Biochemist: A leucine on a target loop, ringed by binder side chains, is the landmark of this site. The target is S-(hydroxymethyl)glutathione dehydrogenase from Enterobacterales, possibly just one domain of it.

Its sequence is: MNKENLLYLKNSLEIIMGISSWQPTYLQLEQIQIELIASSETLDARNISKIVHRIYDKPIELIILKGLNTAAAMSALLKIQELENELKKIKHQNDKKTK

The starting design, a 94-residue minibinder, is: SVDEEVLRFLEEALRRAKSPDFREVLRVLIKAFREGGLKEVIKYLENLISIYSLQGGDDPEVQLIIQVLEQMLEEYKSGRGAKNIRIPRSFLSQ

In silico complex, binder last:
């Protein structure tokens, strides 16, 4: 368990989904990461949200945006791309251990 | 070519657009096109639709932008260029 990677994941999910309040355990974050790595080449906000809600079985408070908040949307878009790249690096490192 | 038609559409839409938020979306799509062509635009469209659908709630303006982005996505993925995309007047003028 790499807690630094899991805390990066938690922050990334908060930006992507607009989360204002939740308390995932490290085990839940680890399971989310495993499932995201399995689907990393097809990441979008909808698929990310489905994985999160399947694993985190409590209500999540979201920041409700009014109007086209393009700054928030662009931050989420950029964060999805950054997360996708980071998950690919983690997958590569894991694949090297099995070869 | 379909790629040239898509870029012309995005640039013309940007010239006509009055909504600052819609203009910024168009700028991002044009940047995506310059970075990776139609494939990159499609990737950006899919992500923007997902983000707005997740974060936008019931806001009418968000529903309008989703409708426009979905029209673009369908038209570009089908290879039809930009012929059947209708932009709401609220994004283009008063």
């Amino acid at each position: 368990m790499n807690k630094e990677n899991l805390l990066y994941l938690k922050n990334s999910l908060e930006i992507i989904m607009g989360i204002s309040s939740w308390q995932p355990t490290y085990l839940q974050l680890e399971q989310i990461q495993i499932e995201l790595i399995a689907s990393s080449e097809t990441l979008d906000a909808r698929n990310i949200s489905k994985i999160v809600h399947r694993i985190y079985d409590k209500p999540i408070e979201l920041i409700i945006l009014k109007g086209l908040n393009t700054a928030a949307a662009m931050s989420a878009l950029l964060k999805i791309q950054e997360l996708e790249n980071e998950l690919k690096k983690i997958k590569h490192q894991n694949d090297k251990k099995t070869k | 070519s379909v790629d040239e038609e898509v870029l012309r559409f995005l640039e013309e839409a940007l010239r006509r657009a009055k909504s600052p938020d819609f203009r910024e979306v168009l700028r991002v799509l044009i940047k995506a096109f310059r970075e990776g062509g139609l494939k990159e635009v499609i990737k950006y469209l899919e992500n923007l639709i997902s983000i707005y659908s997740l974060q936008g709630g019931d806001d009418p303006e968000v529903q309008l932008i989703i409708q426009v982005l979905e029209q673009m996505l369908e038209e570009y993925k089908s290879g039809r260029g930009a012929k059947n995309i209708r932009i709401p007047r609220s994004f283009l003028s008063q």

How do they meet?

Structural biologist: The binder's helix 3 lies across the target's helical residues Ala73, Ala76, Leu77 and Ile80. Helix 2 meets target Thr70 and Met74, and helix 4 touches that loop leucine, Leu68. All structures and mutation effects here are computed, not measured.

Biochemist: What happens with Asn47Val and Asp59Ser in the binder?

Structural biologist: The pair is predicted to weaken binding greatly. Asn47, on helix 3, rests against target Asp44 and Leu77, while Asp59, in a loop, hydrogen-bonds to the backbone of target Gly67. The mutant cannot be placed reliably, so neither mutation can be singled out.

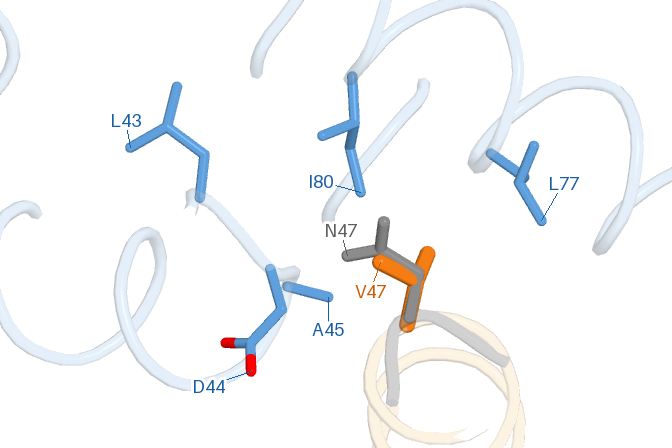
Binder Asn47Val near target Asp44, Leu77 and Ile80, with the old side chain gray, the new one orange and target residues blue. In every panel, a dashed line is a polar contact in that particular model; the text goes by what most predictions agree on, which may be fewer bonds.

Biochemist: And Asn47Phe alone?

Structural biologist: That mutant is expected to be a much weaker binder. Its position on the target is uncertain, but a rigid aromatic ring may fit poorly where asparagine sits between target Asp44 and Leu77.

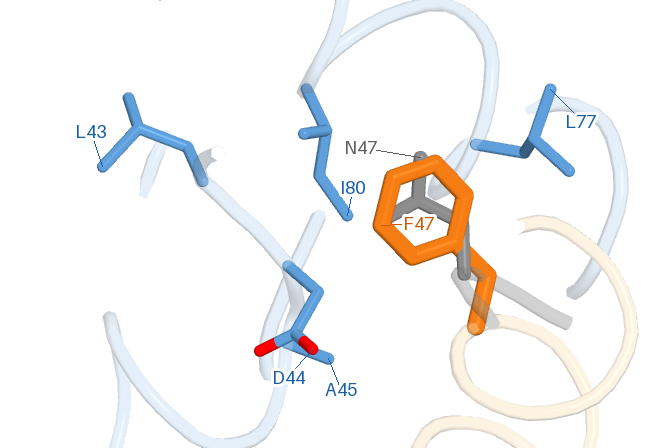
Binder Asn47Phe with target Asp44, Ala45 and Leu77.

Biochemist: How about Asp21Met with Gln55Trp?

Structural biologist: The modelled interface deteriorates. Asp21, on helix 2, touches target Leu68 and hydrogen-bonds to Thr70. Gln55, on helix 3, bonds to the backbone of target Ile16 and meets Met17, Gly18 and Leu65. No dependable arrangement emerges for the mutant; losing either polar contact could contribute.

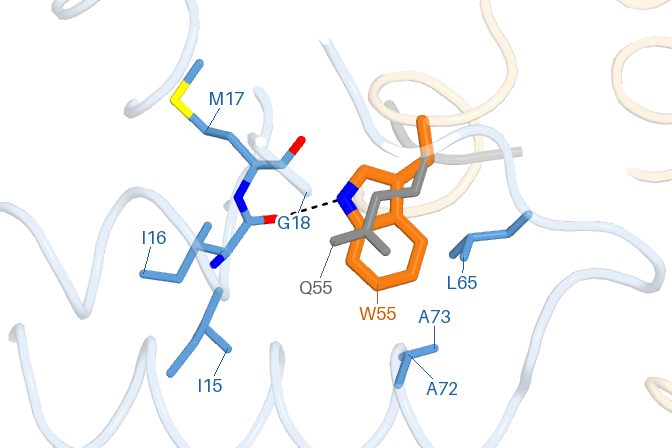
Binder Gln55Trp with target Ile16, Met17, Gly18 and Leu65.

Biochemist: What does Tyr52Glu do?

Structural biologist: It brings a large predicted loss. The tyrosine, on helix 3, lies against target Leu68 and Ala73. The glutamate's contacts are uncertain, but I infer that a charged carboxylate is a poor substitute for a ring covering these nonpolar side chains.

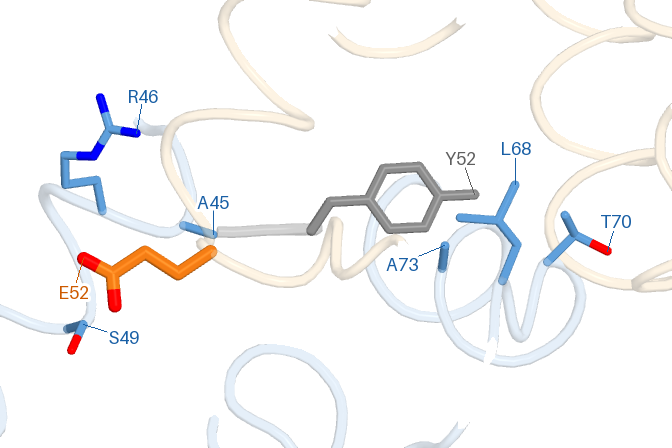
Binder Tyr52Glu, laid onto the earlier design's pose, with target Leu68, Thr70 and Ala73.

Biochemist: And Tyr44Leu with Ile51Asn?

Structural biologist: This mutant is predicted to bind more weakly. Both sit on helix 3, where Tyr44 touches target Leu77 and hydrogen-bonds to Gln81, and Ile51 nestles among Ala73, Ala76, Leu77 and Ile80. A polar amide in that greasy patch is a plausible cost, though the mutations come together and the new geometry is unresolved.

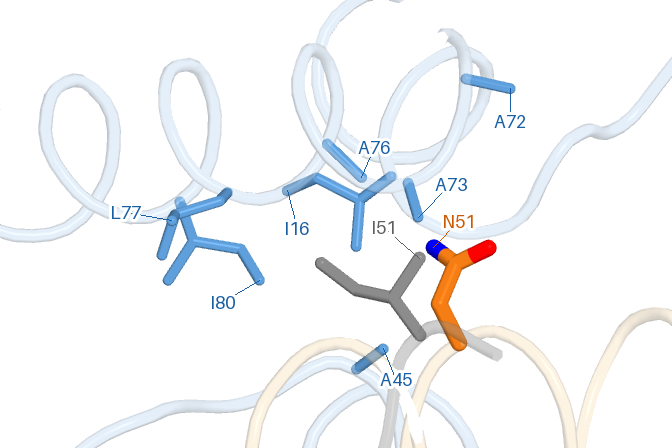
Binder Ile51Asn with target Ala73, Ala76, Leu77 and Ile80.

Biochemist: What about Glu61Asp?

Structural biologist: Predicted binding is essentially unchanged. Glu61, on helix 4, leans on target Leu68, which the shorter aspartate only grazes. Binder Gln55 also loses contact with target Leu65, so neither contact seems decisive here.

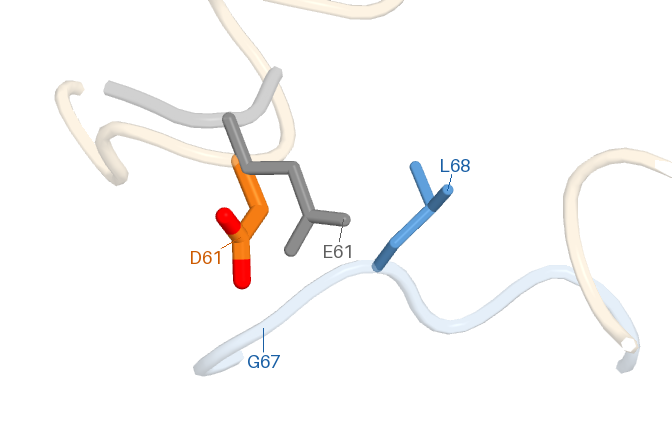
Binder Glu61Asp with target Gly67 and Leu68.

Biochemist: How does Tyr44Thr fare?

Structural biologist: The modelled interface holds about level. Threonine gives up the hydrogen bond to target Gln81 and scarcely reaches Leu77, suggesting that the ring is dispensable. That casts more suspicion on Ile51Asn in the earlier pair, without isolating it.

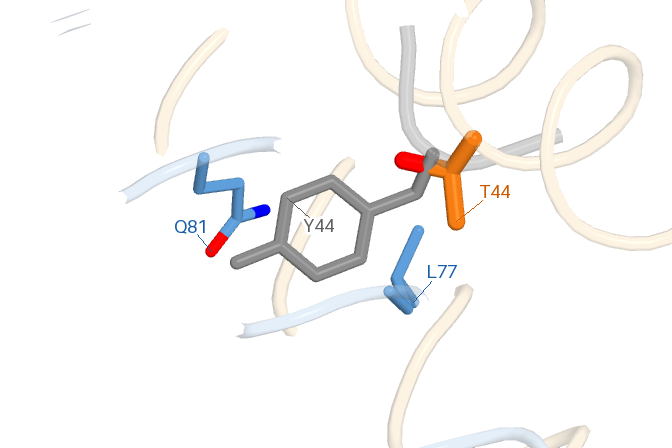
Binder Tyr44Thr with target Leu77 and Gln81.

Biochemist: And Asn47Thr?

Structural biologist: It is expected to bind about as well as the starting design. Threonine keeps the contact with target Leu77 and drops the one with Asp44. Since valine has a similar shape, the earlier loss with Asn47Val may reflect either its lack of a polar group or the accompanying Asp59Ser.

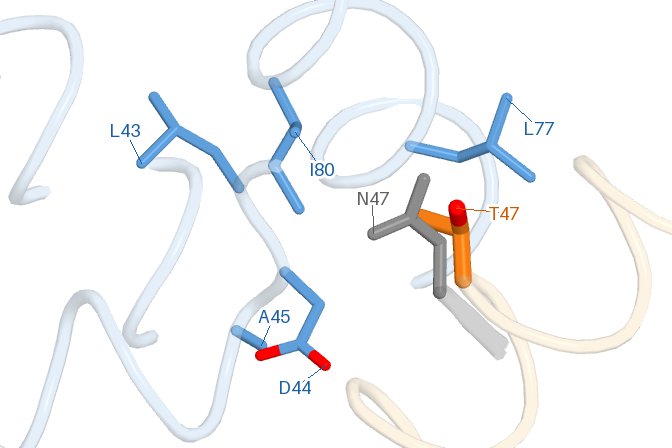
Binder Asn47Thr with target Asp44, Leu77 and Ile80.

Biochemist: What comes of Asn47Lys with Gln55Ile?

Structural biologist: There is no appreciable predicted change. Lys47 runs along target Leu77 and Ile80 and forms a salt bridge with Glu84, while binder Lys43 loses its own bridge to that glutamate. Ile55 retains target Leu65 but gives up Ile16, Met17 and Gly18, and binder Ser50 gains a hydrogen bond to the backbone of target Ala45. These exchanges may cancel. The starting sequence remains the best design so far.

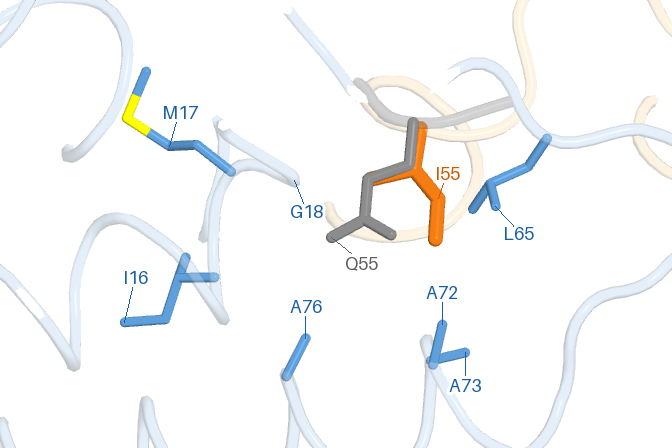
Binder Gln55Ile with target Ile16, Met17 and Leu65.

Biochemist: What about Asp21Leu with Val25Tyr?

Structural biologist: The modelled interface deteriorates sharply. On helix 2, leucine cannot reproduce Asp21's side-chain hydrogen bond to target Thr70, and tyrosine adds bulk where Val25 only brushes Thr70 and Met74. Either could be responsible, and there is no trustworthy placement to tell them apart.

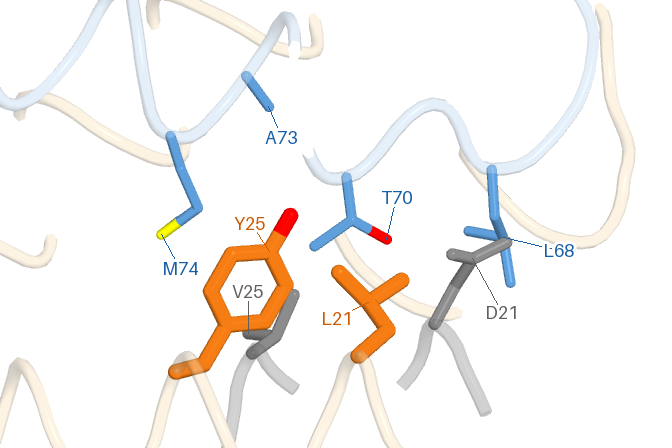
Binder Asp21Leu and Val25Tyr with target Leu68, Thr70 and Met74.

Biochemist: And Asn47Phe with Ile51Met?

Structural biologist: The mutant is predicted to bind far more weakly. Both original residues touch target Leu77, and where their replacements sit is unclear. Asn47Phe already gives a large predicted loss alone, so this says little about methionine at 51.

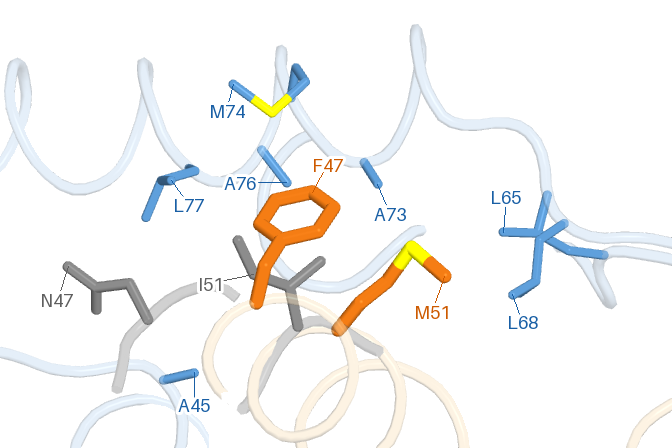
Binder Ile51Met and Asn47Phe with target Ala73, Ala76 and Leu77.

Biochemist: What does Gln55Arg do?

Structural biologist: It is predicted to strengthen binding. Glutamine hydrogen-bonds to the backbone of target Ile16, whereas arginine bonds to that of Ile15. It stays against Met17 and Leu65 and adds a backbone-to-backbone hydrogen bond with Leu65. Its long aliphatic stem and hydrogen-donating tip plausibly suit nonpolar side chains beside a free carbonyl.

Elsewhere, binder Ser50 gains hydrogen bonds to the backbones of target Ala45 and Arg46, and binder Tyr52 to that of Leu68, although some packing against target Asp44, Ala45 and Gly67 is lost. The benefit may therefore be spread along helix 3. Arg55 is carried forward in the best design so far.

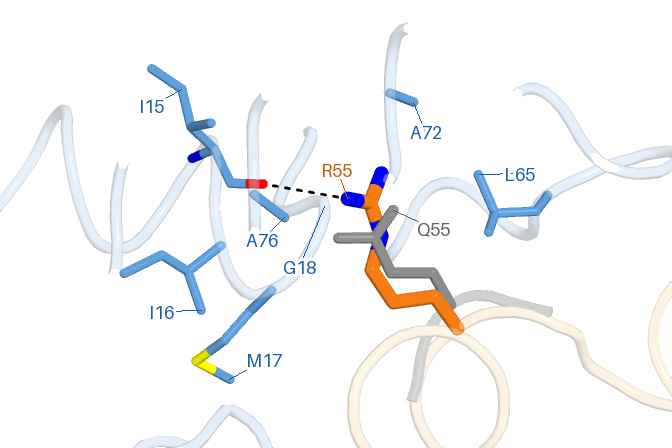
Binder Gln55Arg with target Ile15, Ile16, Met17 and Leu65.

Biochemist: From there, what about Asn47Asp with Arg55Ser?

Structural biologist: The predicted loss is large. Serine hardly reaches target Leu65 and loses arginine's other contacts, while binder Ser50 loses its hydrogen bonds to target Ala45 and Arg46. Asp47 keeps target Leu77 but now also meets Asp44, bringing like charges together. Both lost reach and repulsion could contribute.

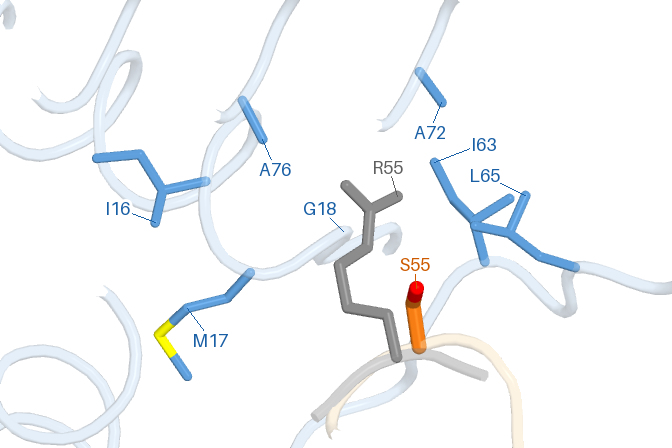
Binder Arg55Ser with target Ile16, Met17 and Leu65.

Biochemist: And Glu61Asp, now alongside Arg55?

Structural biologist: Expected binding stays about the same. The shorter side chain again draws back from target Leu68, suggesting that this contact adds little in either background. Glu61 stays.

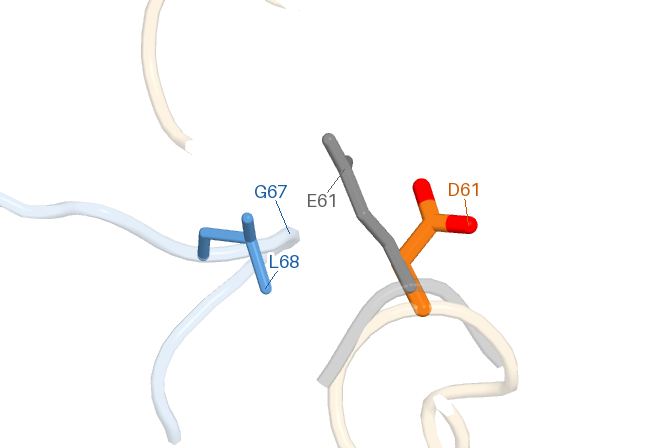
Binder Glu61Asp beside target Gly67 and Leu68.

Biochemist: How do Val25Ile and Lys43Arg fare?

Structural biologist: The mutant is expected to be a stronger binder. On helix 2, isoleucine's extra carbon settles against target Thr70, which valine only skims. On helix 3, Lys43 is by now only marginally in contact with target Glu84, whereas arginine forms a salt bridge with it. Closer packing and charge pairing may both help, but their shares are unknown. Both mutations join the best design so far.

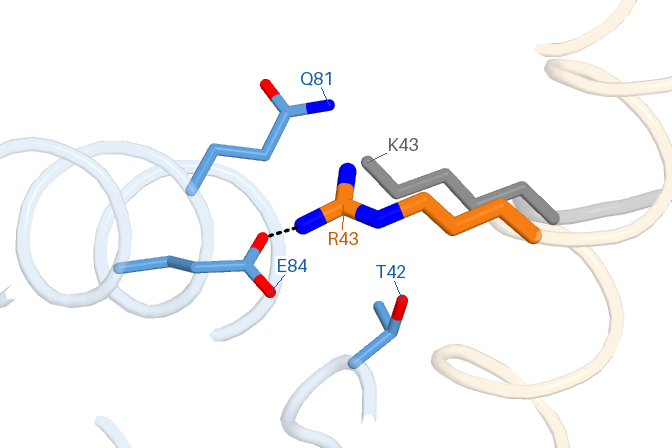
Binder Lys43Arg with target Thr42, Gln81 and Glu84.

Biochemist: What happens with Ile25Val and Glu61Arg?

Structural biologist: Together they are predicted to weaken binding. Val25 nearly loses touch with target Thr70, as Arg61 does with Leu68. Binder Asp21 loses a hydrogen bond to the backbone of Thr70, though binder Arg55 gains one to that of target Ile16. This fits a useful role for Ile25, but the charge reversal at 61 could also matter. Neither mutation is kept.

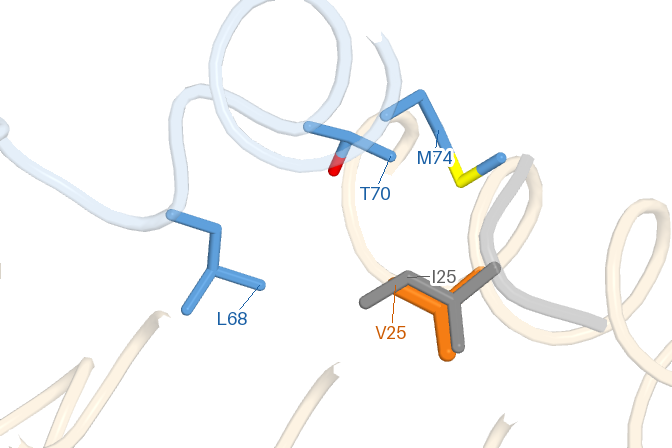
Binder Ile25Val with target Leu68, Thr70 and Met74.

Biochemist: Which design comes out best overall?

Structural biologist: The one carrying Val25Ile, Lys43Arg and Gln55Arg. It is predicted to bind far more tightly than the starting design, with a confidently modelled interface.

Its sequence is: SVDEEVLRFLEEALRRAKSPDFREILRVLIKAFREGGLKEVIRYLENLISIYSLRGGDDPEVQLIIQVLEQMLEEYKSGRGAKNIRIPRSFLSQ

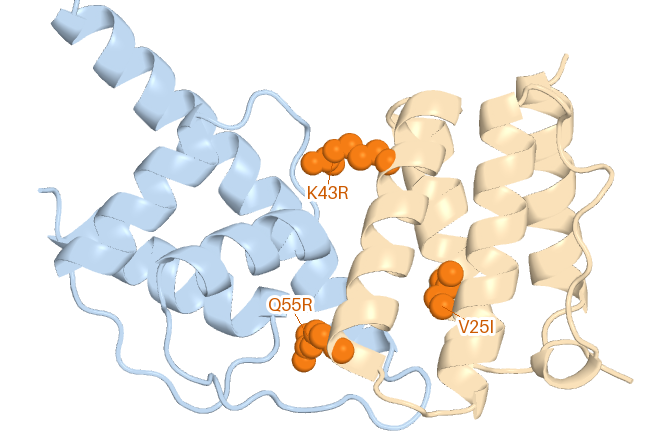
The whole final complex, with the target pale blue, the binder pale orange and the side chains that differ from the start as orange spheres.

Biochemist: So what does this target want from a binder?

Structural biologist: The predictions favor a nonpolar center on helix 3, with binder Leu48 and Ile51 against the target helix around Leu77, and the ring of Tyr52 over target Leu68 and Ala73. Of these, only Tyr52 is probed by a mutation on its own.

Around that center, they favor side chains that reach the target's backbone or charges. Arginine at binder position 55, bonding to the backbone of target Ile15, is the clearest case. Arg43 opposite target Glu84 and Ile25 against Thr70 are favored as a pair. Binder Asp21 and Asp59 hydrogen-bond to target Thr70 and Gly67 and seem worth keeping, though that evidence comes from double mutants.

The modelled interface tolerates threonine at binder position 44 or 47 and aspartate at 61. The predictions argue against phenylalanine at 47 and glutamate at 52 and, less certainly, against a polar residue at 51, a nonpolar one at 21, or serine at 55 combined with aspartate at 47.